# Mutating a nanobody against a Desulfobacterales protein

The target was a dissimilatory sulphite reductase D domain-containing protein from Desulfobacterales.

Target sequence: MNEIQNKILSVMNDSSLKGKKRLSPIDLGKKLDLAQRELRYEVKSLINQQKLAYWHSGSGTYLMLIKDYNSLNKIEESNG

Starting nanobody, numbered sequentially along the chain: QVQLVESGGGLVQAGASLRLSCAASGSFTDGWMDAMGWYRQAPGKQRELVAAIFVDGYFTNYADSVKGRFTISRDRAKNMVYLQMNSLKPEDTAVYYCNFTDVDDDETTRSWGQGTQVTVSS

Here is the predicted structure of the unmutated complex.
């Protein structure tokens, strides 16, 4: 992973530890002082590396750590 | 720019299944977090997300109330999105809307269909 990708994962992990597991790409770009085009390129790489996931809600579209995304999906199986 | 047409709604008994379809057409922007999904709105309630599917990562997510019963899928070649609804309950009664959400640089764009009614009788 390159330096920008490490910074992205660091921000995502810090946010997740504080209880905010979903970040918008706009908020993430502001935190990293990155233009959305630069962020897009690096995030797509991290998606392909299975480090990040996408999440859609009524309020918008978000990024998550893949471990947080997987945790939400696993809870569903026991209640089926 | 994106046009969405829903179909497949109707009146069914509790426990039955329905399959909703959404045909997408028009001019698509090359976004990076494009999602298609289904929302529903019952009388007197806010529109809520039911299910979403992403193009790039094939990620899906569902409302808790439909997990295990509903399945979203996509046919990229036909620009179609489907919602398979199994084990329907009266509380699933709502107008179901197809949605396309495109995140491009500094903007989020949403497109909506006109909706299809689903009514589940006990």

Every structure here was computed, and effects on binding were inferred from those models rather than measured.

## 1. F54W

In the starting design, the first reference, the nanobody's CDR2 residue F54 lay against target strand residues Y54, W55, H56 and T61. Tryptophan was predicted to diminish binding. The complex could not be modelled reliably, perhaps because the larger ring did not fit this site.

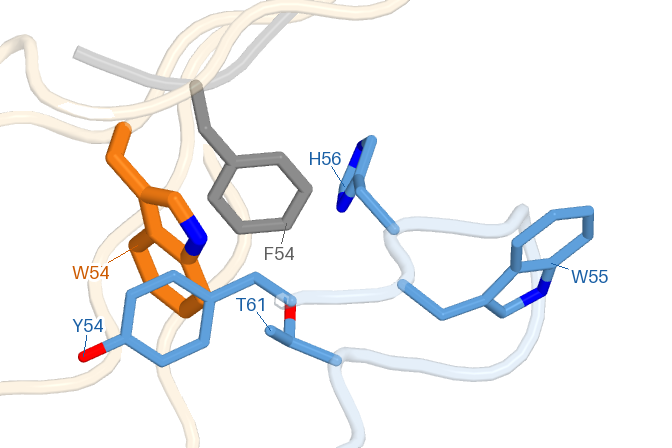
F54W beside target Y54, W55, H56 and T61, with the old side chain gray, the new one orange and target residues blue. Only one of the repeated predictions is pictured each time, with dashes for its possible hydrogen bonds; the text follows the consensus of the predictions, so the two can differ.

## 2. A52H

The methyl group of A52, in CDR2, rested on target H56. With histidine there, the candidate was less likely to bind, by the model. No dependable pose emerged, which suggests there was little room for a ring so close to the target's histidine.

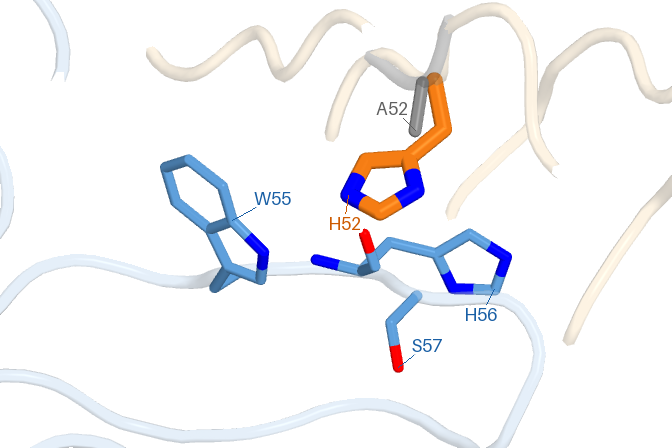
A52H laid onto the reference pose, near target W55, H56 and S57.

## 3. D56Q/F59M

In CDR2, D56 leaned on target Y54, while F59 covered a largely hydrophobic patch of target I47, A53, Y54, I66 and Y69. The predicted effect was negative, and the nanobody's placement became uncertain. Flexible methionine may cover that patch less well than a flat ring, although D56Q could also have been responsible.

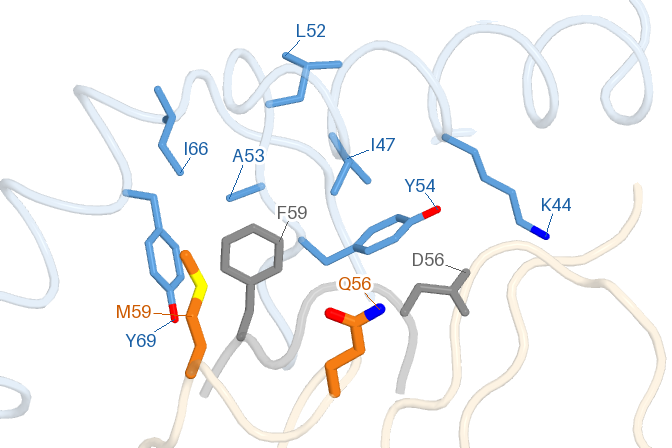
D56Q/F59M with target K44, I47, Y54, I66 and Y69.

## 4. T60Y

T60 in CDR2 hydrogen-bonded through its backbone to target Y69. Tyrosine was predicted to boost binding, and this candidate became the reference. Y60 kept that bond and added another to target N73. Since both involved its backbone, the gain may reflect how the loop sat against the target helix more than any contact by the ring.

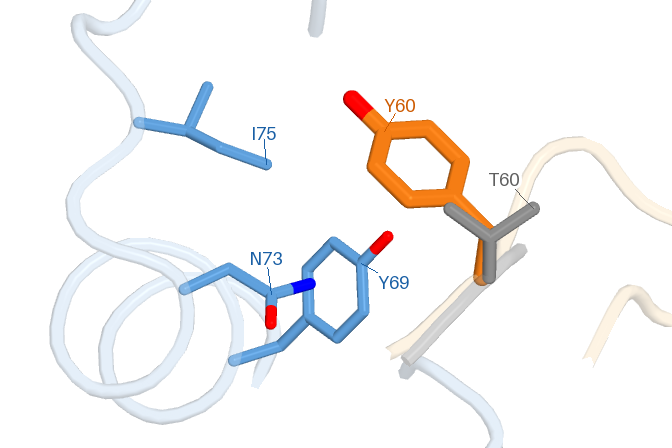
T60Y near target Y69, N73 and I75.

## 5. V103L/D106G

In CDR3, V103 contacted target T61 and D106 grazed target Q36. By the model, the double mutant was more likely to bind, so it replaced the reference.

L103 now reached target P25, a good nonpolar partner for leucine, while G106 only brushed target I26 and Q36. The nanobody's W32 gained a hydrogen bond to target Y54, and its A35 eased away from target H56. Leucine's longer reach may have helped, but neither mutation was tested alone.

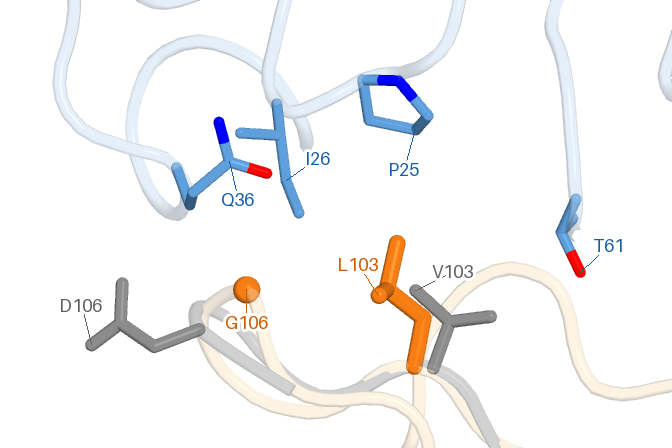
V103L/D106G with target P25, I26, Q36 and T61.

## 6. A35V

A35 in CDR1 now made only glancing contact with target H56. Valine left predicted binding essentially unchanged, and the reference stood. V35 did pack against target H56, but the nanobody's D30 lost a salt bridge to target R40, so the two changes may have cancelled.

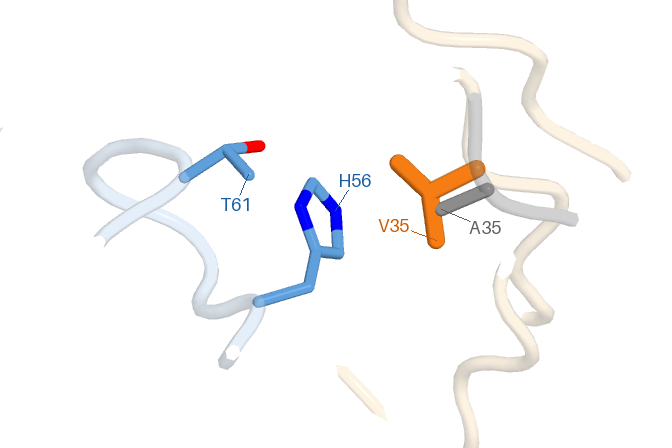
A35V beside target H56 and T61.

## 7. T109S

T109 in CDR3 had no consistent contact with the target. The predicted effect of serine was strongly negative, and no trustworthy pose remained. The contacts do not explain this, though threonine's branched side chain may have helped shape the loop.

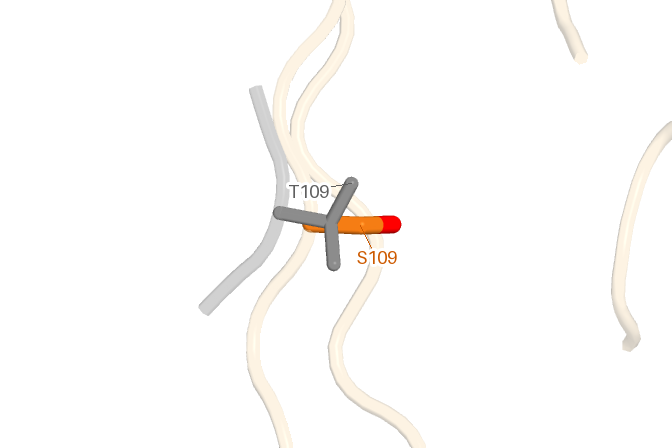
T109S laid onto the reference pose, with no target residue near enough to draw.

## 8. D56E

The nanobody's D56 lightly touched target K44 and Y54. Glutamate, with the same charge and an extra methylene, was predicted to diminish binding sharply. The model could not settle on a pose, and such faint contacts offer no clear reason why.

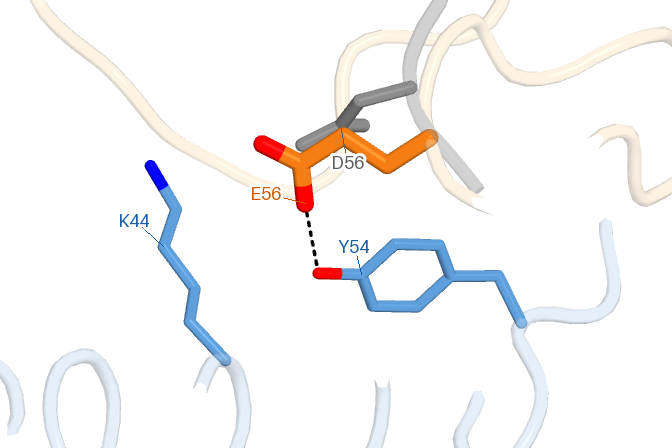
D56E near target K44 and Y54.

## 9. G31F/L103F

The backbone of G31 in CDR1 hydrogen-bonded to target R40, and L103 in CDR3 sat against target P25. The candidate carrying both phenylalanines was far less likely to bind, by the model. Its pose was unreliable. Either ring might have crowded the neighbouring target helices, or CDR1 might have needed glycine's flexibility.

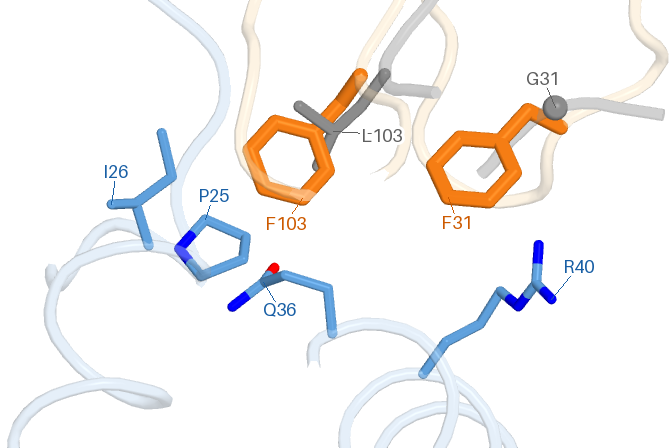
G31F/L103F with target P25, I26, Q36 and R40.

## 10. V55L/Y58G/D102S

V55 in CDR2 and D102 in CDR3 made no lasting target contact, and Y58 in CDR2 just skimmed target Y69. Together, the mutations were predicted to boost binding greatly, and all three entered the reference.

None of the new residues steadily touched the target, so contacts cannot account for the gain. One possibility is that glycine eased the CDR2 turn that presents the nanobody's F54 and F59, but its contribution was not isolated.

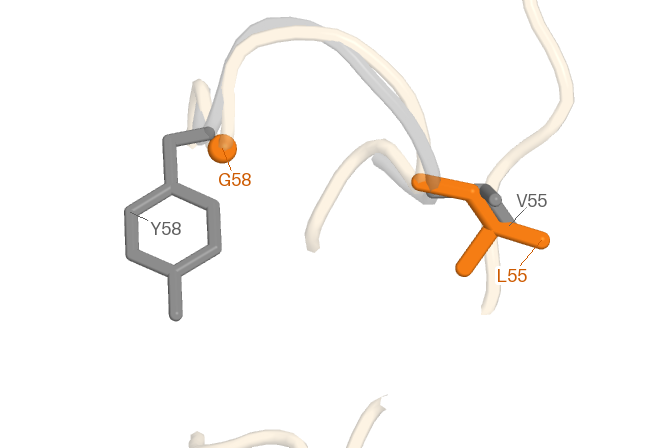
V55L and Y58G, with no target residue close enough to show.

## 11. D34P/D56E

D34 in CDR1 had no stable target partner, while D56 still grazed target K44 and Y54. The predicted effect was positive, making this the new reference.

P34 also stayed off the target, and E56 merely brushed target Y54. Proline restricts the backbone and may have steadied CDR1. D56E had fared badly alone in candidate 8, so its effect apparently depended on context, whether P34 or the mutations from candidate 10.

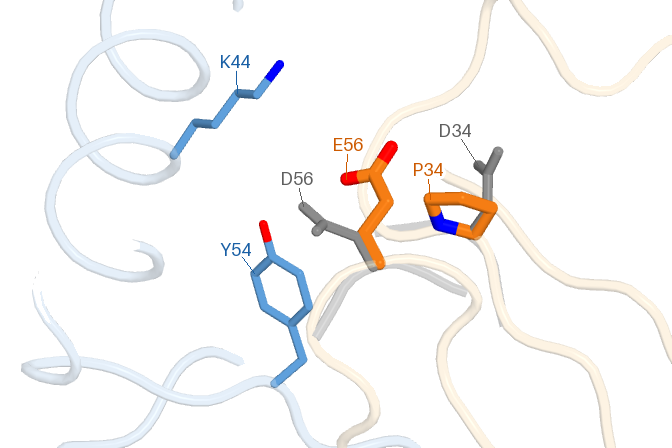
D34P/D56E, with target K44 and Y54 drawn.

## 12. F59I/G106Y

The nanobody's F59 still covered target I47, A53, Y54, I66 and Y69, and G106 lay at the edge of target I26 and Q36. By the model, this pair made binding much less likely, and no convincing pose was found. As in candidate 3, losing the aromatic ring at 59 was a plausible cause, though a bulky tyrosine at 106 could also have interfered.

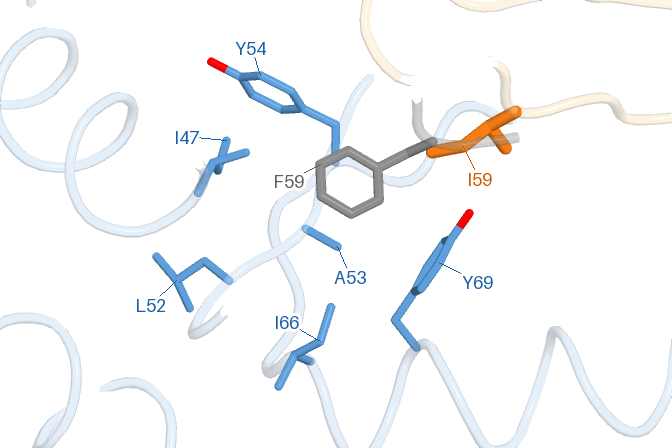
F59I against target I47, A53, Y54, I66 and Y69.

## 13. M33Y/F54V/R110D

M33 in CDR1 nestled among target P25, Y54, T61, Y62 and L63. F54 lay on target Y54, W55, H56 and T61, and R110 in CDR3 hydrogen-bonded to the backbone of target G58. The predicted effect was heavily negative.

Y33 reached target R40 but lost Y62 and L63, V54 lost target W55 and H56, and D110 made no steady contact. The nanobody's W32 moved from target P25 and L39 toward Q36 and R37, and its G31 no longer bonded to target R40. A stiff ring at 33 may have displaced CDR1, but any of the three mutations could have contributed.

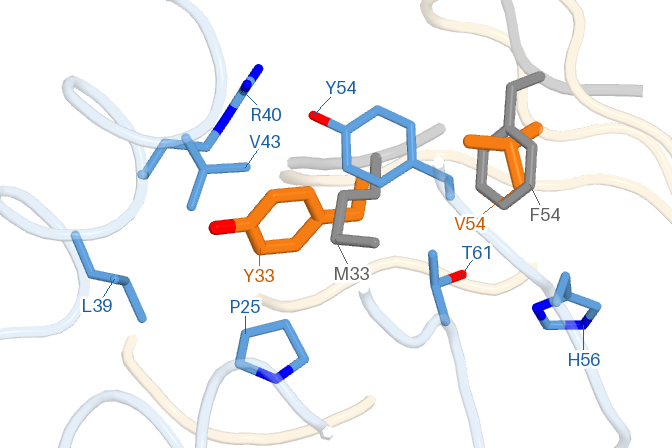
M33Y and F54V among target P25, R40, Y54, H56 and T61.

## 14. D30E/G106L

D30 in CDR1 made a backbone hydrogen bond to target R40, while G106 had only slight contact with target I26 and Q36. These mutations were predicted to diminish binding. L106 settled against target Q36, but E30 lost steady contact altogether. Setting leucine against a polar glutamine probably did not repay the lost bond.

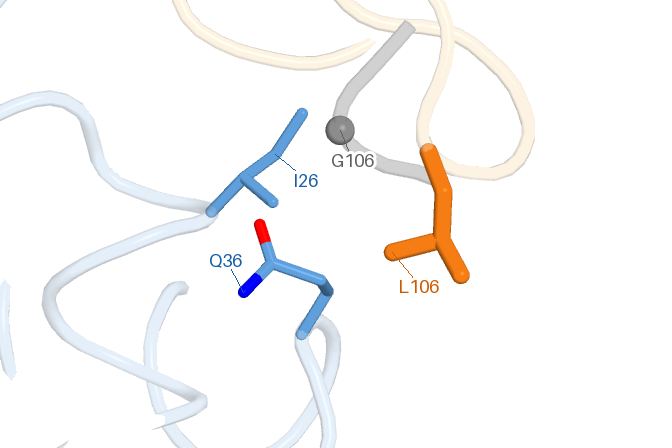
G106L beside target I26 and Q36.

## 15. G31D/W32D

In CDR1, G31 bonded through its backbone to target R40. W32 packed among target P25, L39, R40 and V43 and hydrogen-bonded to target Y54. With two aspartates, the nanobody was far less likely to bind, by the model.

D31 kept the backbone bond and D32 formed a salt bridge with target R40, but tryptophan's other contacts vanished. The nanobody's M33 also lost target Y62 and L63. A charge pair seemed a poor substitute for a large ring in this mostly nonpolar site.

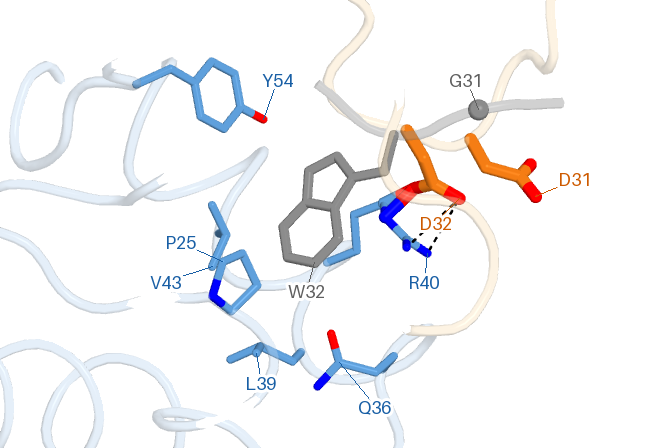
G31D/W32D with target P25, L39, R40, V43 and Y54.

## 16. F54D/Y60L

The nanobody's F54 spanned target Y54, W55, H56 and T61, and the backbone of Y60 bonded to target Y69 and N73. Their joint replacement had a negative predicted effect.

D54 hydrogen-bonded to target H56 but lost W55 and T61, and L60 kept only the bond to target Y69. Target H56 gained contact with the nanobody's A35 but lost its hydrogen bond to Y39 and its packing with L49 and A52. The new bond may have come at the expense of that wider network.

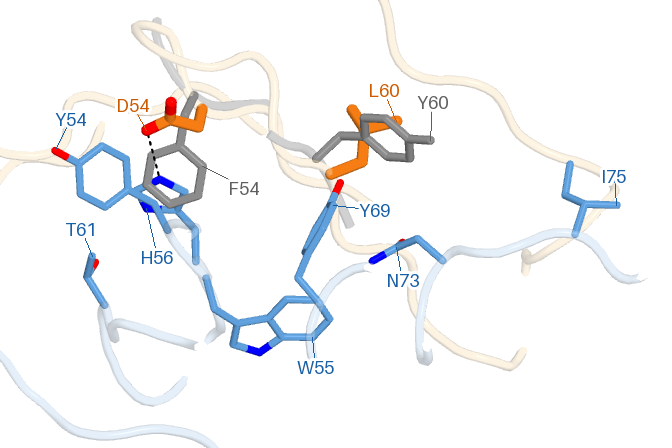
F54D/Y60L with target Y54, W55, H56, Y69 and N73.

## 17. Y60T/G106D/R110E

Two of these mutations restored starting residues: Y60 had bonded to target Y69 and N73, and G106 had skimmed target I26 and Q36. The third replaced R110, which bonded to the backbone of target G58. The set was predicted to diminish binding severely.

T60 kept both bonds, showing that they did not require tyrosine, and D106 made the same light contacts as glycine. E110 lost the target, making it the likeliest culprit, since a carboxylate cannot donate a hydrogen bond to a backbone carbonyl as arginine can.

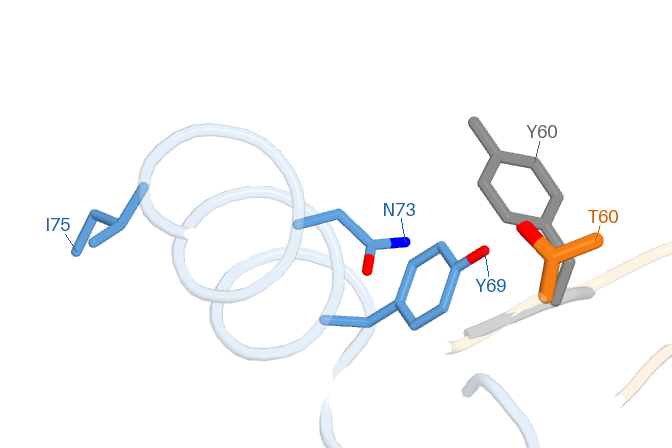
Y60T near target Y69, N73 and I75.

## 18. E56Y

The nanobody's E56 only just reached target Y54. By the model, tyrosine made binding much less likely. Y56 hydrogen-bonded to target N48 and packed on target Y54, but the nanobody's W32 lost its bond to that same tyrosine. The added ring may have disturbed a more valuable contact than those it made.

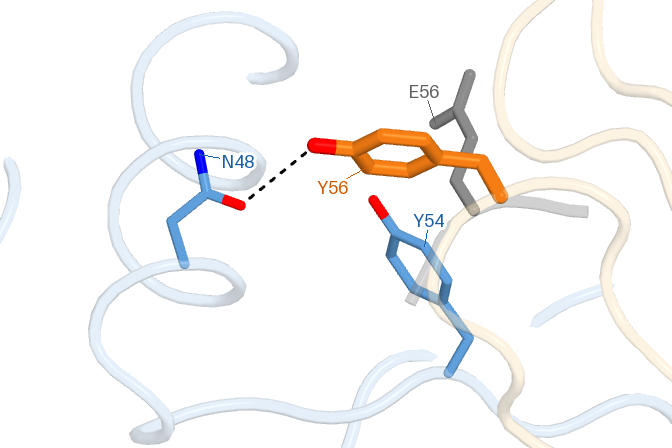
E56Y with target N48 and Y54.

## 19. F54N/L103A/D105T

F54 lay across target Y54, W55, H56 and T61. In CDR3, L103 rested on target P25 and D105 grazed target Q36. The predicted effect was large and negative.

The pose shifted, with N54 touching only target Y54 and bonding to its backbone, while A103 and T105 had no steady contacts. The nanobody's E56 gained a salt bridge to target K44, and its M33 lost target Y62. Removing two hydrophobic side chains probably cost more than the polar contacts returned.

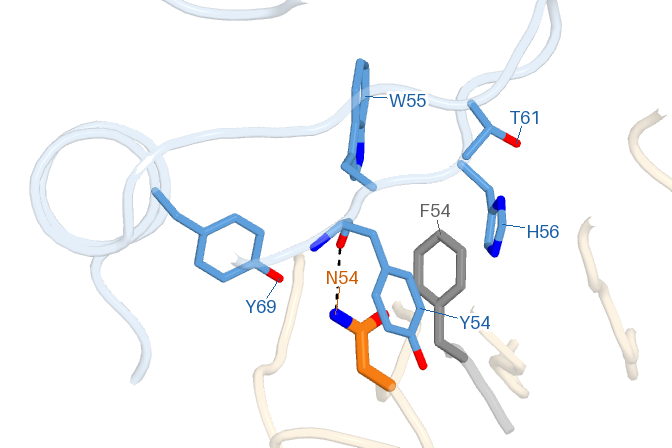
F54N beside target Y54, W55, H56, T61 and Y69.

## The resulting design and its interface

Candidate 11 was the best overall, carrying D34P/V55L/D56E/Y58G/T60Y/D102S/V103L/D106G. It had a confidently modelled interface and was predicted to be far more likely to bind than the starting nanobody.

Final sequence: QVQLVESGGGLVQAGASLRLSCAASGSFTDGWMPAMGWYRQAPGKQRELVAAIFLEGGFYNYADSVKGRFTISRDRAKNMVYLQMNSLKPEDTAVYYCNFTSLDDGETTRSWGQGTQVTVSS

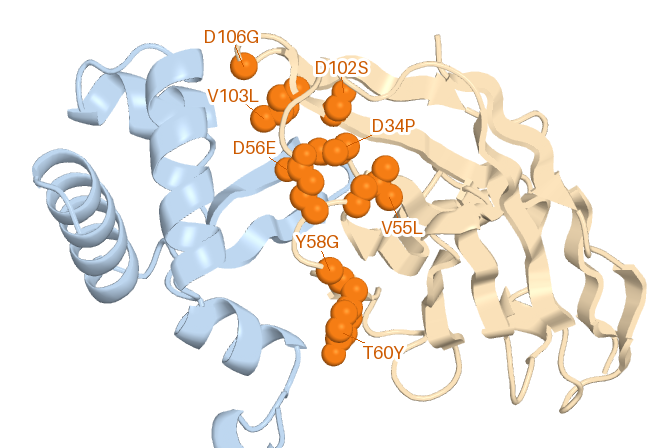
The whole final complex, with the target pale blue, the nanobody pale orange and side chains that differ from the start as orange spheres.

The predictions favored keeping a hydrophobic core on the nanobody: tryptophan at 32 against target P25, L39 and V43, flexible methionine at 33 reaching target Y62 and L63, phenylalanine at 54 across target Y54 to H56, and phenylalanine at 59 on the patch around target I47 and I66. Leucine at 103 extended this packing at target P25. Much of this evidence came from combined mutations, so individual contributions remained uncertain.

Around that core, the models favored a small residue at nanobody position 52, with Y39, L49, N61 and T101 also surrounding target H56. Backbone hydrogen bonds linked nanobody D30 and G31 to target R40, and Y60 to target Y69 and N73. Arginine at 110 supplied a donor for the backbone of target G58.

The predictions argued against extra bulk at nanobody positions 52, 54 and 56, acids at 110, and trading core packing for polar contacts. They also favored attention to residues off the interface, such as threonine at 109, since changes there accompanied both a large predicted gain and a large predicted loss.